Minibinder variants against a Knr4/Smi1-like protein

The surface that the binder covers is a patchwork of helices and loops, where acidic side chains lie among aromatic rings and small residues. It belongs to a Knr4/Smi1-like domain-containing protein from Bacillota, and the sequence used here may be a single domain of that protein.

Target sequence: MRTVYEKYMASPIDKGLFCLEHGDITVPYFCYPVNAEPIGFEGCILYCFLPEYGEMVFACNPESCAGQNVYPLAANFGDFIRLILACGTANPVEQIVWMDKRKFEEHMASEEKILTDKQKAAVQQLQRELGLLPMENPFEYVKAIQKGFDGSKIRYSDEYFEVTGREKPS

Starting minibinder, 73 residues: SKFRFEQLAENIAEVIREFASTPEEREEWIERLRKMLSGPEVELNLRIEGLELIVEIRAKGSSEINRFTFDLN

This is the structural model for those sequences.
Amino acid sequence: MRTVYEKYMASPIDKGLFCLEHGDITVPYFCYPVNAEPIGFEGCILYCFLPEYGEMVFACNPESCAGQNVYPLAANFGDFIRLILACGTANPVEQIVWMDKRKFEEHMASEEKILTDKQKAAVQQLQRELGLLPMENPFEYVKAIQKGFDGSKIRYSDEYFEVTGREKPS
Amino acid sequence: SKFRFEQLAENIAEVIREFASTPEEREEWIERLRKMLSGPEVELNLRIEGLELIVEIRAKGSSEINRFTFDLN
Repeated sequence: MRTVYEKYMASPIDKGLFCLEHGDITVPYFCYPVNAEPIGFEGCILYCFLPEYGEMVFACNPESCAGQNVYPLAANFGDFIRLILACGTANPVEQIVWMDKRKFEEHMASEEKILTDKQKAAVQQLQRELGLLPMENPFEYVKAIQKGFDGSKIRYSDEYFEVTGREKPS
Repeated sequence: SKFRFEQLAENIAEVIREFASTPEEREEWIERLRKMLSGPEVELNLRIEGLELIVEIRAKGSSEINRFTFDLN
């Protein structure tokens, strides 16, 4: 089921090069779902699986503030890797959620998104080790994952409802 | 980075503008935002002076304060 994820975790590549730093949830942000299974961290952004959603890969970002804090990026971990192979790291993959196509293209052209030689080598090594190809249309893929997503199974903490004022589901 | 802090400050301002039209609501949302964004990564200072929102962000471990100011009109 998560065979690609197991190969990825076994890899000696420094996962921080993909903006997926290894770590545990020690002091969760208000929006982190209670059952989240961490894949990695980019600062306060948690990339994770949610058991209620099978193989889907999610981002959890408190910096959206009162907006959407938990959103899917990929249908499964293999596709998430293909997005990283296309975009360089998890950062621009997550950024697609917040941008239209023109803004994303500008974002990817900015000097902030220029990969270092070490990051480029890591992407090439990851591709070789997992035998996957870069996603052909990453922007359209992530937008399609967002469309029609039903977040009703996300298990937020009590703190989430207290802080946001949103009503707990019955 | 400076870009990420600027984006965070803009998100905070959007919440205040959209959801808080009275001084009381603005104070309530400032407290909610402090709770939402408190964590090991940054220290956040939010205040309103007149019709301006002041957002100060400091990465924990840094002495540098990044200040952003937004008009709430």

All structures here are computed, and each change in binding reflects how a prediction rates the modelled interface, with nothing measured. Each variant is built on the best design so far, called the reference, and is compared with it.

1. F3D and R4K, made together in the binder's first helix, rank worse than the starting design. An aromatic ring gives way to a short acid, while the neighbouring position keeps its positive charge. Neither design can be placed reliably on the target, so contacts offer no explanation and the two effects cannot be separated. The start remains the reference.

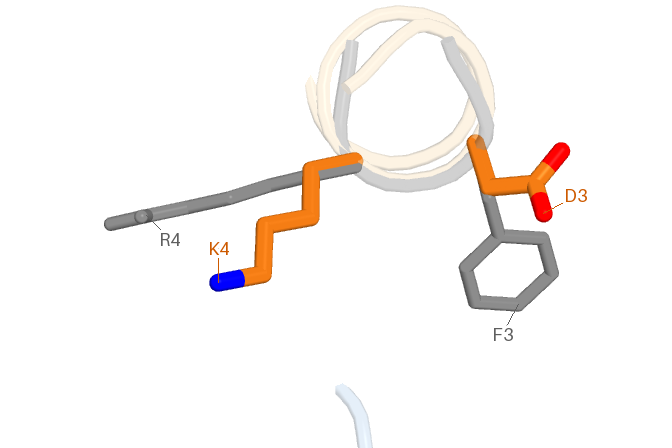
F3D and R4K are shown with the old binder laid onto the new pose, old side chains in gray and new in orange, and no target residue (blue in close-ups) near enough to draw. Dashes in these pictures mark polar contacts in a single prediction; only those that persist from model to model count as bonds in the text.

2. F3I is predicted to be helpful, and this variant becomes the reference. The binder now settles into a defined position, with its Ile3 just grazing target Glu112. So faint a contact hardly explains the gain, although a smaller, branched hydrophobic side chain may fit the start of the first helix more easily than a ring.

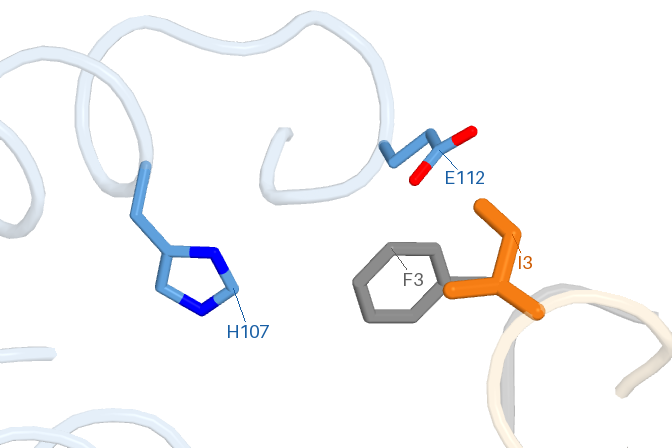
F3I is shown with target His107 and Glu112.

3. With R32L and L37F in the second helix, predicted binding is sharply reduced. In the reference, binder Arg32 brushes target Val163 and Thr164, while binder Leu37 rests against target Pro62, Glu63 and Cys65. The variant has no dependable placement. Either the lost charge or a ring too bulky for the leucine's space could be responsible, and neither substitution is kept.

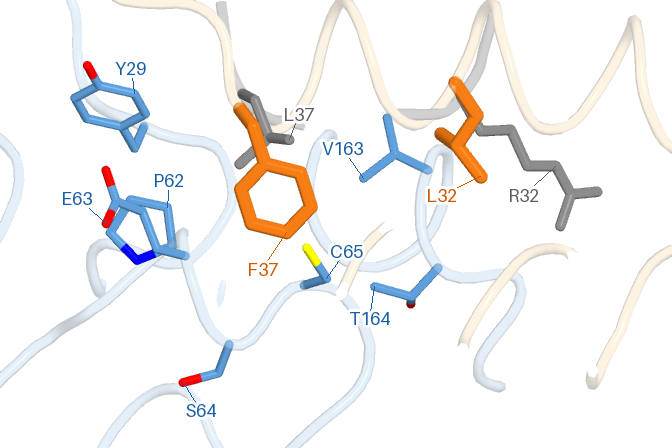
R32L and L37F are laid onto the reference pose, near target Pro62, Glu63, Cys65, Val163 and Thr164.

4. M36Y ranks far worse. From the second helix, binder Met36 reaches target Phe30, Cys65 and Val163, bridging three separate stretches of the target chain. With tyrosine there, the model cannot settle on a docking. A flexible, nonpolar methionine probably adapts to this junction in a way that a rigid phenol cannot.

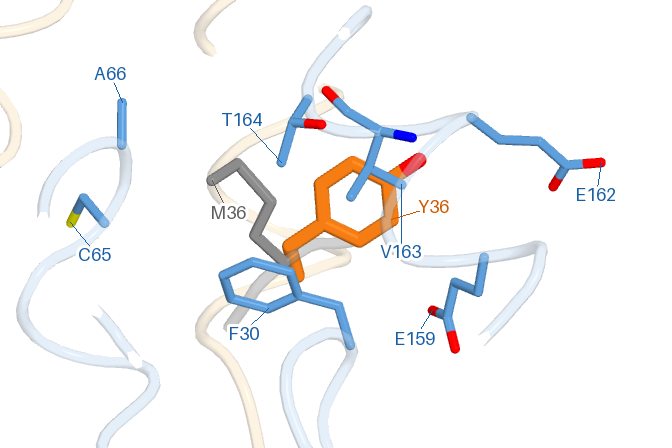
M36Y is overlaid on the reference pose among target residues including Phe30, Cys65 and Val163.

5. R32Y is predicted to be very harmful. The light touch of binder Arg32 on target Val163 and Thr164 gives way to an uncertain placement of the whole binder. That contact alone does not account for so large a drop, but the arginine's positive charge may suit a target helix that also carries Glu162.

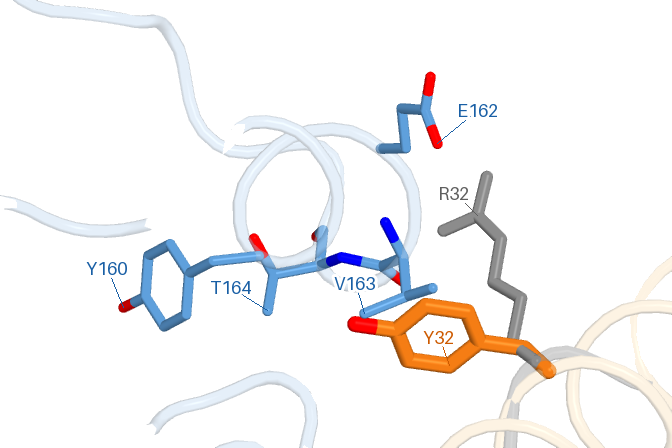
R32Y is laid onto the reference pose beside target Tyr160, Glu162, Val163 and Thr164.

6. V15E, in the first helix, greatly reduces predicted binding. Binder Val15 sits against Ala66 in a target loop, whereas the glutamate variant finds no reliable pose. A longer, charged side chain plausibly lacks both room and a compensating partner at this close approach.

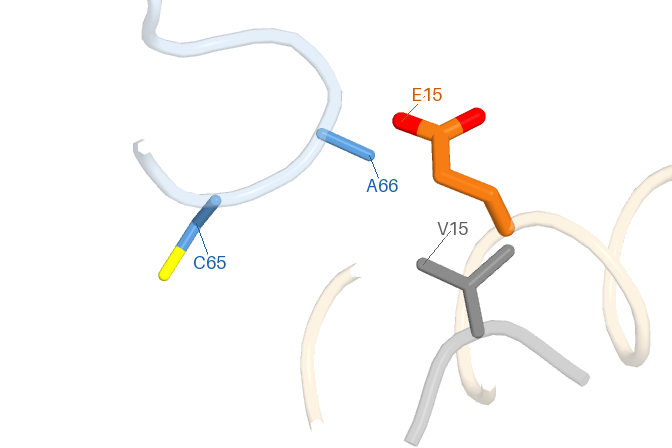
V15E appears next to target Cys65 and Ala66.

7. R32I also ranks far worse than the reference. Binder Arg32 lies at the edge of target Val163 and Thr164, where isoleucine could in principle add nonpolar packing, yet the docking becomes uncertain. An aromatic and an aliphatic replacement have now each fared badly alone, which suggests that arginine's charge or long polar reach matters.

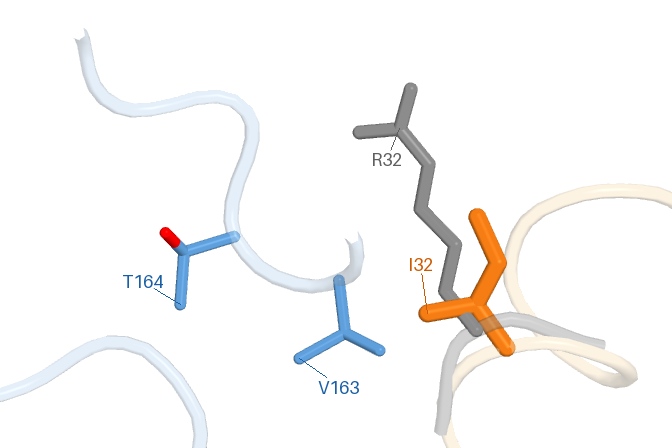
R32I is overlaid on the reference pose with target Val163 and Thr164.

8. Predicted binding falls steeply with R4L. Binder Arg4, early in the first helix, forms a salt bridge with target Glu63. Leucine cannot pair with a carboxylate, and the variant lacks a well-defined position, so the charge pair likely helps to hold this end of the helix in place.

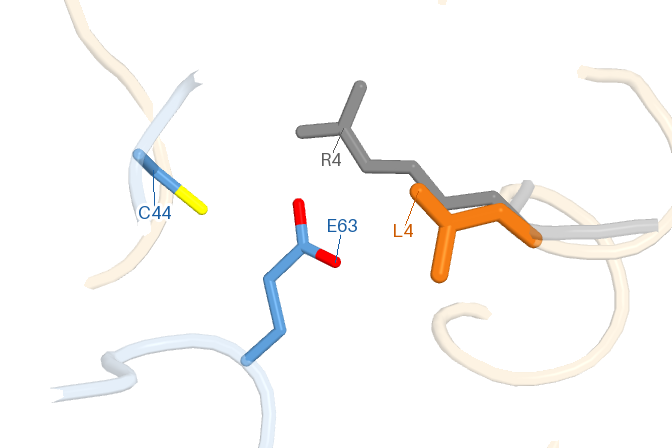
R4L is laid onto the reference pose near target Cys44 and Glu63.

9. E41L, in the loop after the second helix, is predicted to be harmful. Binder Glu41 lies against target Gly43, and with leucine the model no longer places the binder with confidence. The site may prefer a polar group, though this one contact says little about why. The reference still carries only F3I.

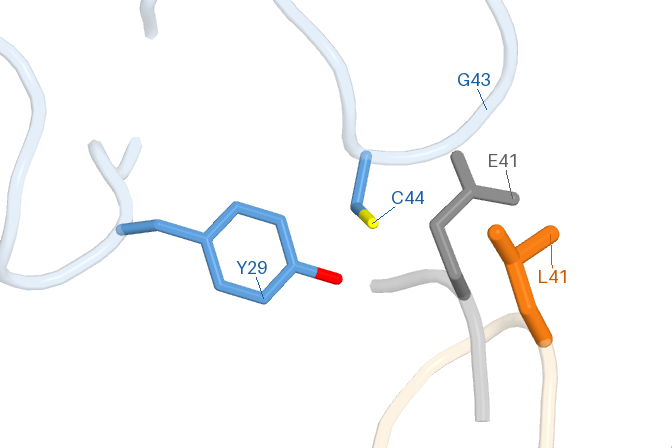
E41L is shown with target Tyr29, Gly43 and Cys44.

10. V15S ranks far better and is carried forward. Where valine only leaned on target Ala66, binder Ser15 makes a hydrogen bond to its backbone. Elsewhere, binder Phe19 comes to rest on the same alanine, and binder Arg32 packs against target Val163 and hydrogen-bonds to its backbone, while binder Leu37 loses target Pro62. A small hydroxyl side chain seems to let the helix seat closely while satisfying a backbone group, which the longer glutamate presumably could not do.

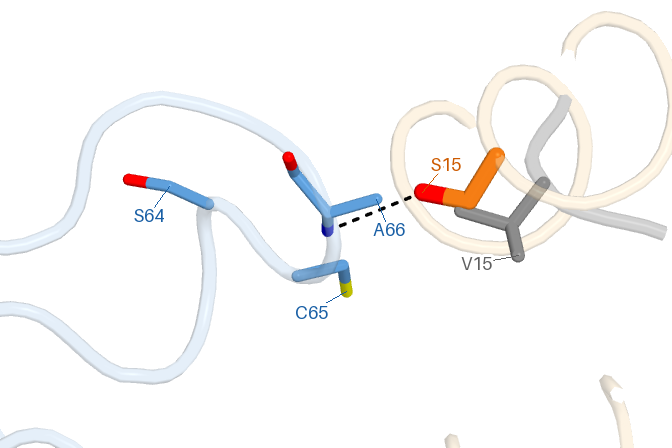
V15S appears alongside target Ser64, Cys65 and Ala66.

11. Together, M36V and E41V are predicted to be very harmful. In the new reference, binder Met36 contacts target Phe30, Cys65, Val163 and Thr164. Binder Glu41 hydrogen-bonds to target Tyr29 and lies against both it and target Gly43. The double variant has no trustworthy pose. Valine is shorter than either residue and has no polar tip, so both substitutions could contribute.

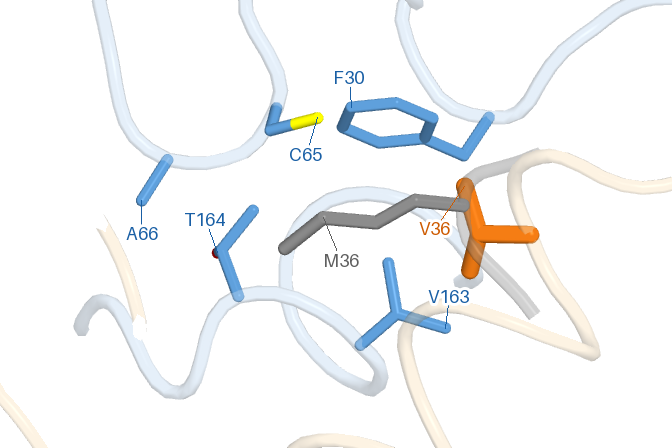
M36V is overlaid on the reference pose with target Phe30, Cys65, Ala66, Val163 and Thr164.

12. I3W strongly reduces predicted binding. Binder Ile3 only skims target Glu112, whereas the tryptophan packs against target Gln95, Met99 and His107. Across the interface, however, binder Arg32 stops packing against target Val163. The large ring may make its new contacts at the cost of shifting the binder, consistent with isoleucine also outranking phenylalanine here. More local contact need not mean a better interface.

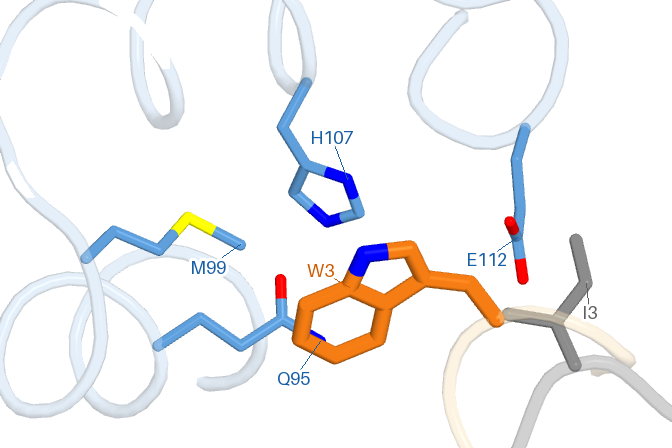
I3W is shown with target Gln95, Met99, His107 and Glu112.

13. The E41D variant ranks worse. Aspartate keeps the charge but is one methylene shorter, and it loses the hydrogen bond to target Tyr29, making only glancing contact with target Tyr29, Gly43 and Cys44. Also gone are the bond from binder Ser15 to target Ala66 and the packing of binder Arg32 against target Val163. Taken with E41L, this suggests that the position needs both reach and a polar end.

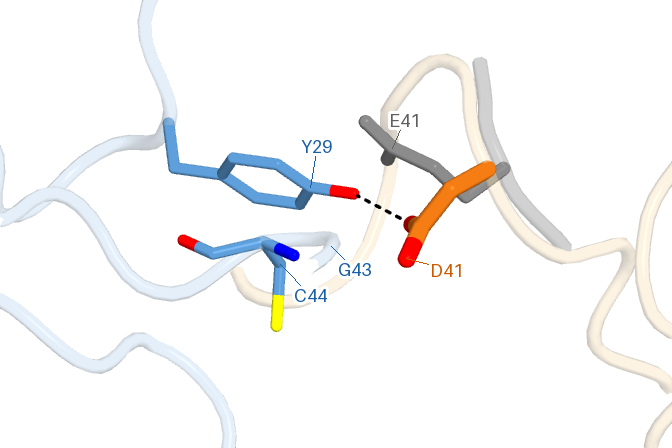
E41D appears beside target Tyr29, Gly43 and Cys44.

14. S15F is predicted to be highly harmful. Phenylalanine removes the hydroxyl that bonds to the backbone of target Ala66, and the binder's placement becomes unclear. Serine outranks valine at this position, and both glutamate and phenylalanine fare badly, a pattern that points to a tight space best filled by a small polar residue.

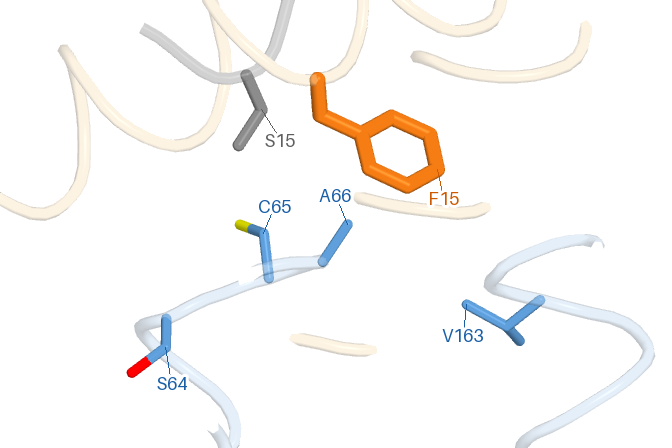
S15F is shown with target Ser64, Cys65, Ala66 and Val163.

15. With K35R and S38A, predicted binding is improved, and both enter the reference. In the second helix, binder Arg35 keeps the lysine's contact with target Val163 and adds a salt bridge to target Glu162. In the following loop, binder Ala38 brushes target Tyr29 much as serine did. The new charge pair is a plausible reason for the gain, but neither substitution is tested alone.

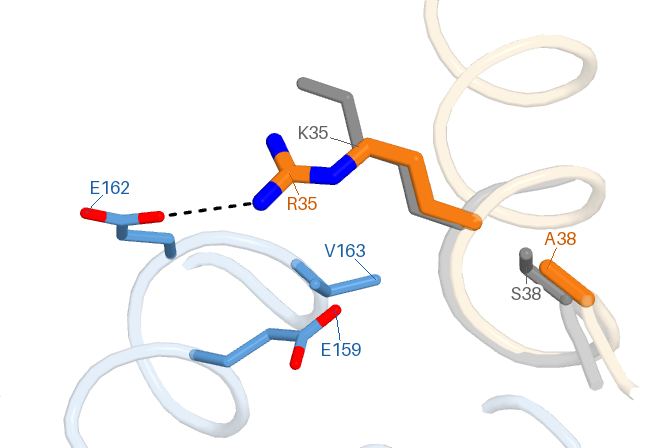
K35R and S38A are shown with target Glu159, Glu162 and Val163.

16. S1P is predicted to be harmless, ranking about level with the reference. Neither serine nor proline at the binder's N-terminus holds a lasting contact with the target, which fits the lack of effect. The reference keeps its serine.

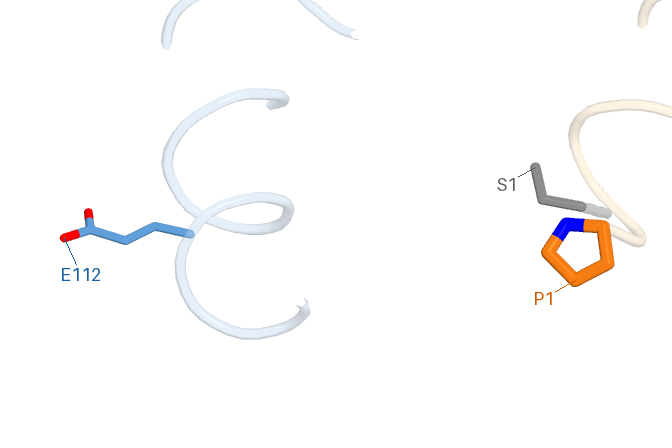
S1P appears with target Glu112.

17. P40I ranks far better and gives a new reference. Binder Pro40, in the loop after the second helix, rests on target Tyr29. Isoleucine keeps that contact, extends to target Cys44 and hydrogen-bonds to the tyrosine through its own backbone. The backbone of binder Gly39 also bonds to that tyrosine, and binder Met36 gains target Ala66, although binder Glu41 no longer packs against target Gly43 and Cys44. Replacing proline restores an amide hydrogen and relaxes the backbone, which may let the loop fit around the tyrosine.

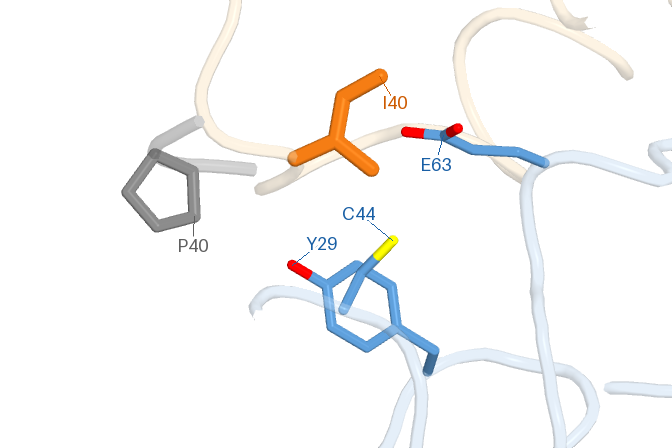
P40I is shown with the old binder laid onto the new pose, near target Tyr29, Cys44 and Glu63.

18. W29R, in the second helix, leaves predicted binding much reduced. Binder Trp29 covers target Ala66, whereas arginine instead hydrogen-bonds to the backbone of target Thr164. The bond between binder Ser15 and target Ala66 is lost as well. The indole probably supports the close fit around that alanine, and a new polar contact does not appear to compensate. Tryptophan stays.

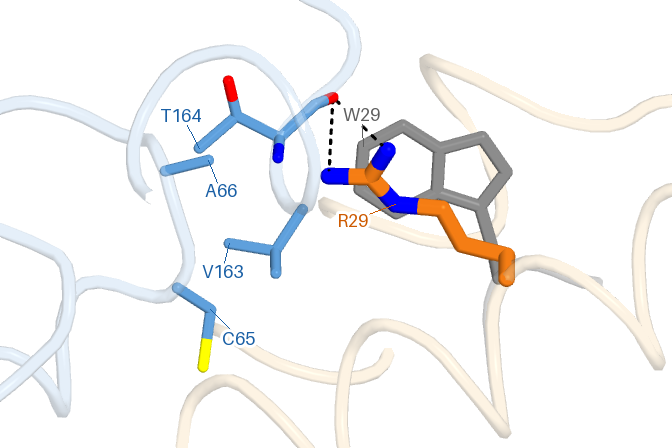
W29R appears with target Cys65, Ala66, Val163 and Thr164.

The best design overall is variant 17, which carries F3I, V15S, K35R, S38A and P40I. It ranks far better than the start, and its interface is predicted with confidence.

Final sequence: SKIRFEQLAENIAESIREFASTPEEREEWIERLRRMLAGIEVELNLRIEGLELIVEIRAKGSSEINRFTFDLN

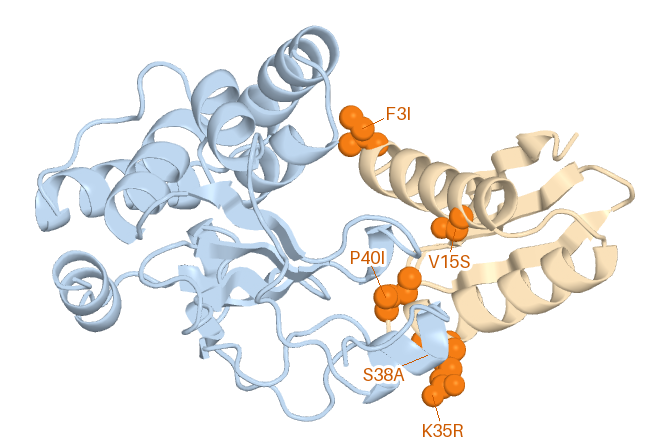
The whole final complex is shown with the target in pale blue, the binder in pale orange and the side chains that differ from the start as orange spheres.

The predictions favor a binder that closes around the target stretch from Glu63 to Ala66. In the first helix, this means a positive side chain at position 4 to pair with target Glu63, and a small hydroxyl at position 15 to bond to the backbone of target Ala66. Binder Phe19 and Trp29 cover that alanine with aromatic rings, while a flexible Met36 links target Phe30, Cys65, Ala66, Val163 and Thr164. Binder Gln7, Leu8, Asn11, Leu33 and Leu37 complete the modelled interface, although they, like Phe19, are never varied alone.

Around this centre, the predictions favor arginines at binder positions 32 and 35, the first bonding to the backbone of target Glu162 and Val163 and the second pairing with the Glu162 side chain, though Arg35 is only tested together with Ala38. The binder loop does best with isoleucine at 40, backbone groups free to bond to target Tyr29, and the full length of glutamate at 41. Position 3 prefers a modest aliphatic side chain, which ends up against target His107. The changes predicted to be worth avoiding are aromatic rings at binder positions 3, 15 and 36, a charge at 15 or 29 (glutamate and arginine, respectively), hydrophobic replacements for Arg4, Arg32 or Glu41, and a shorter acid at 41.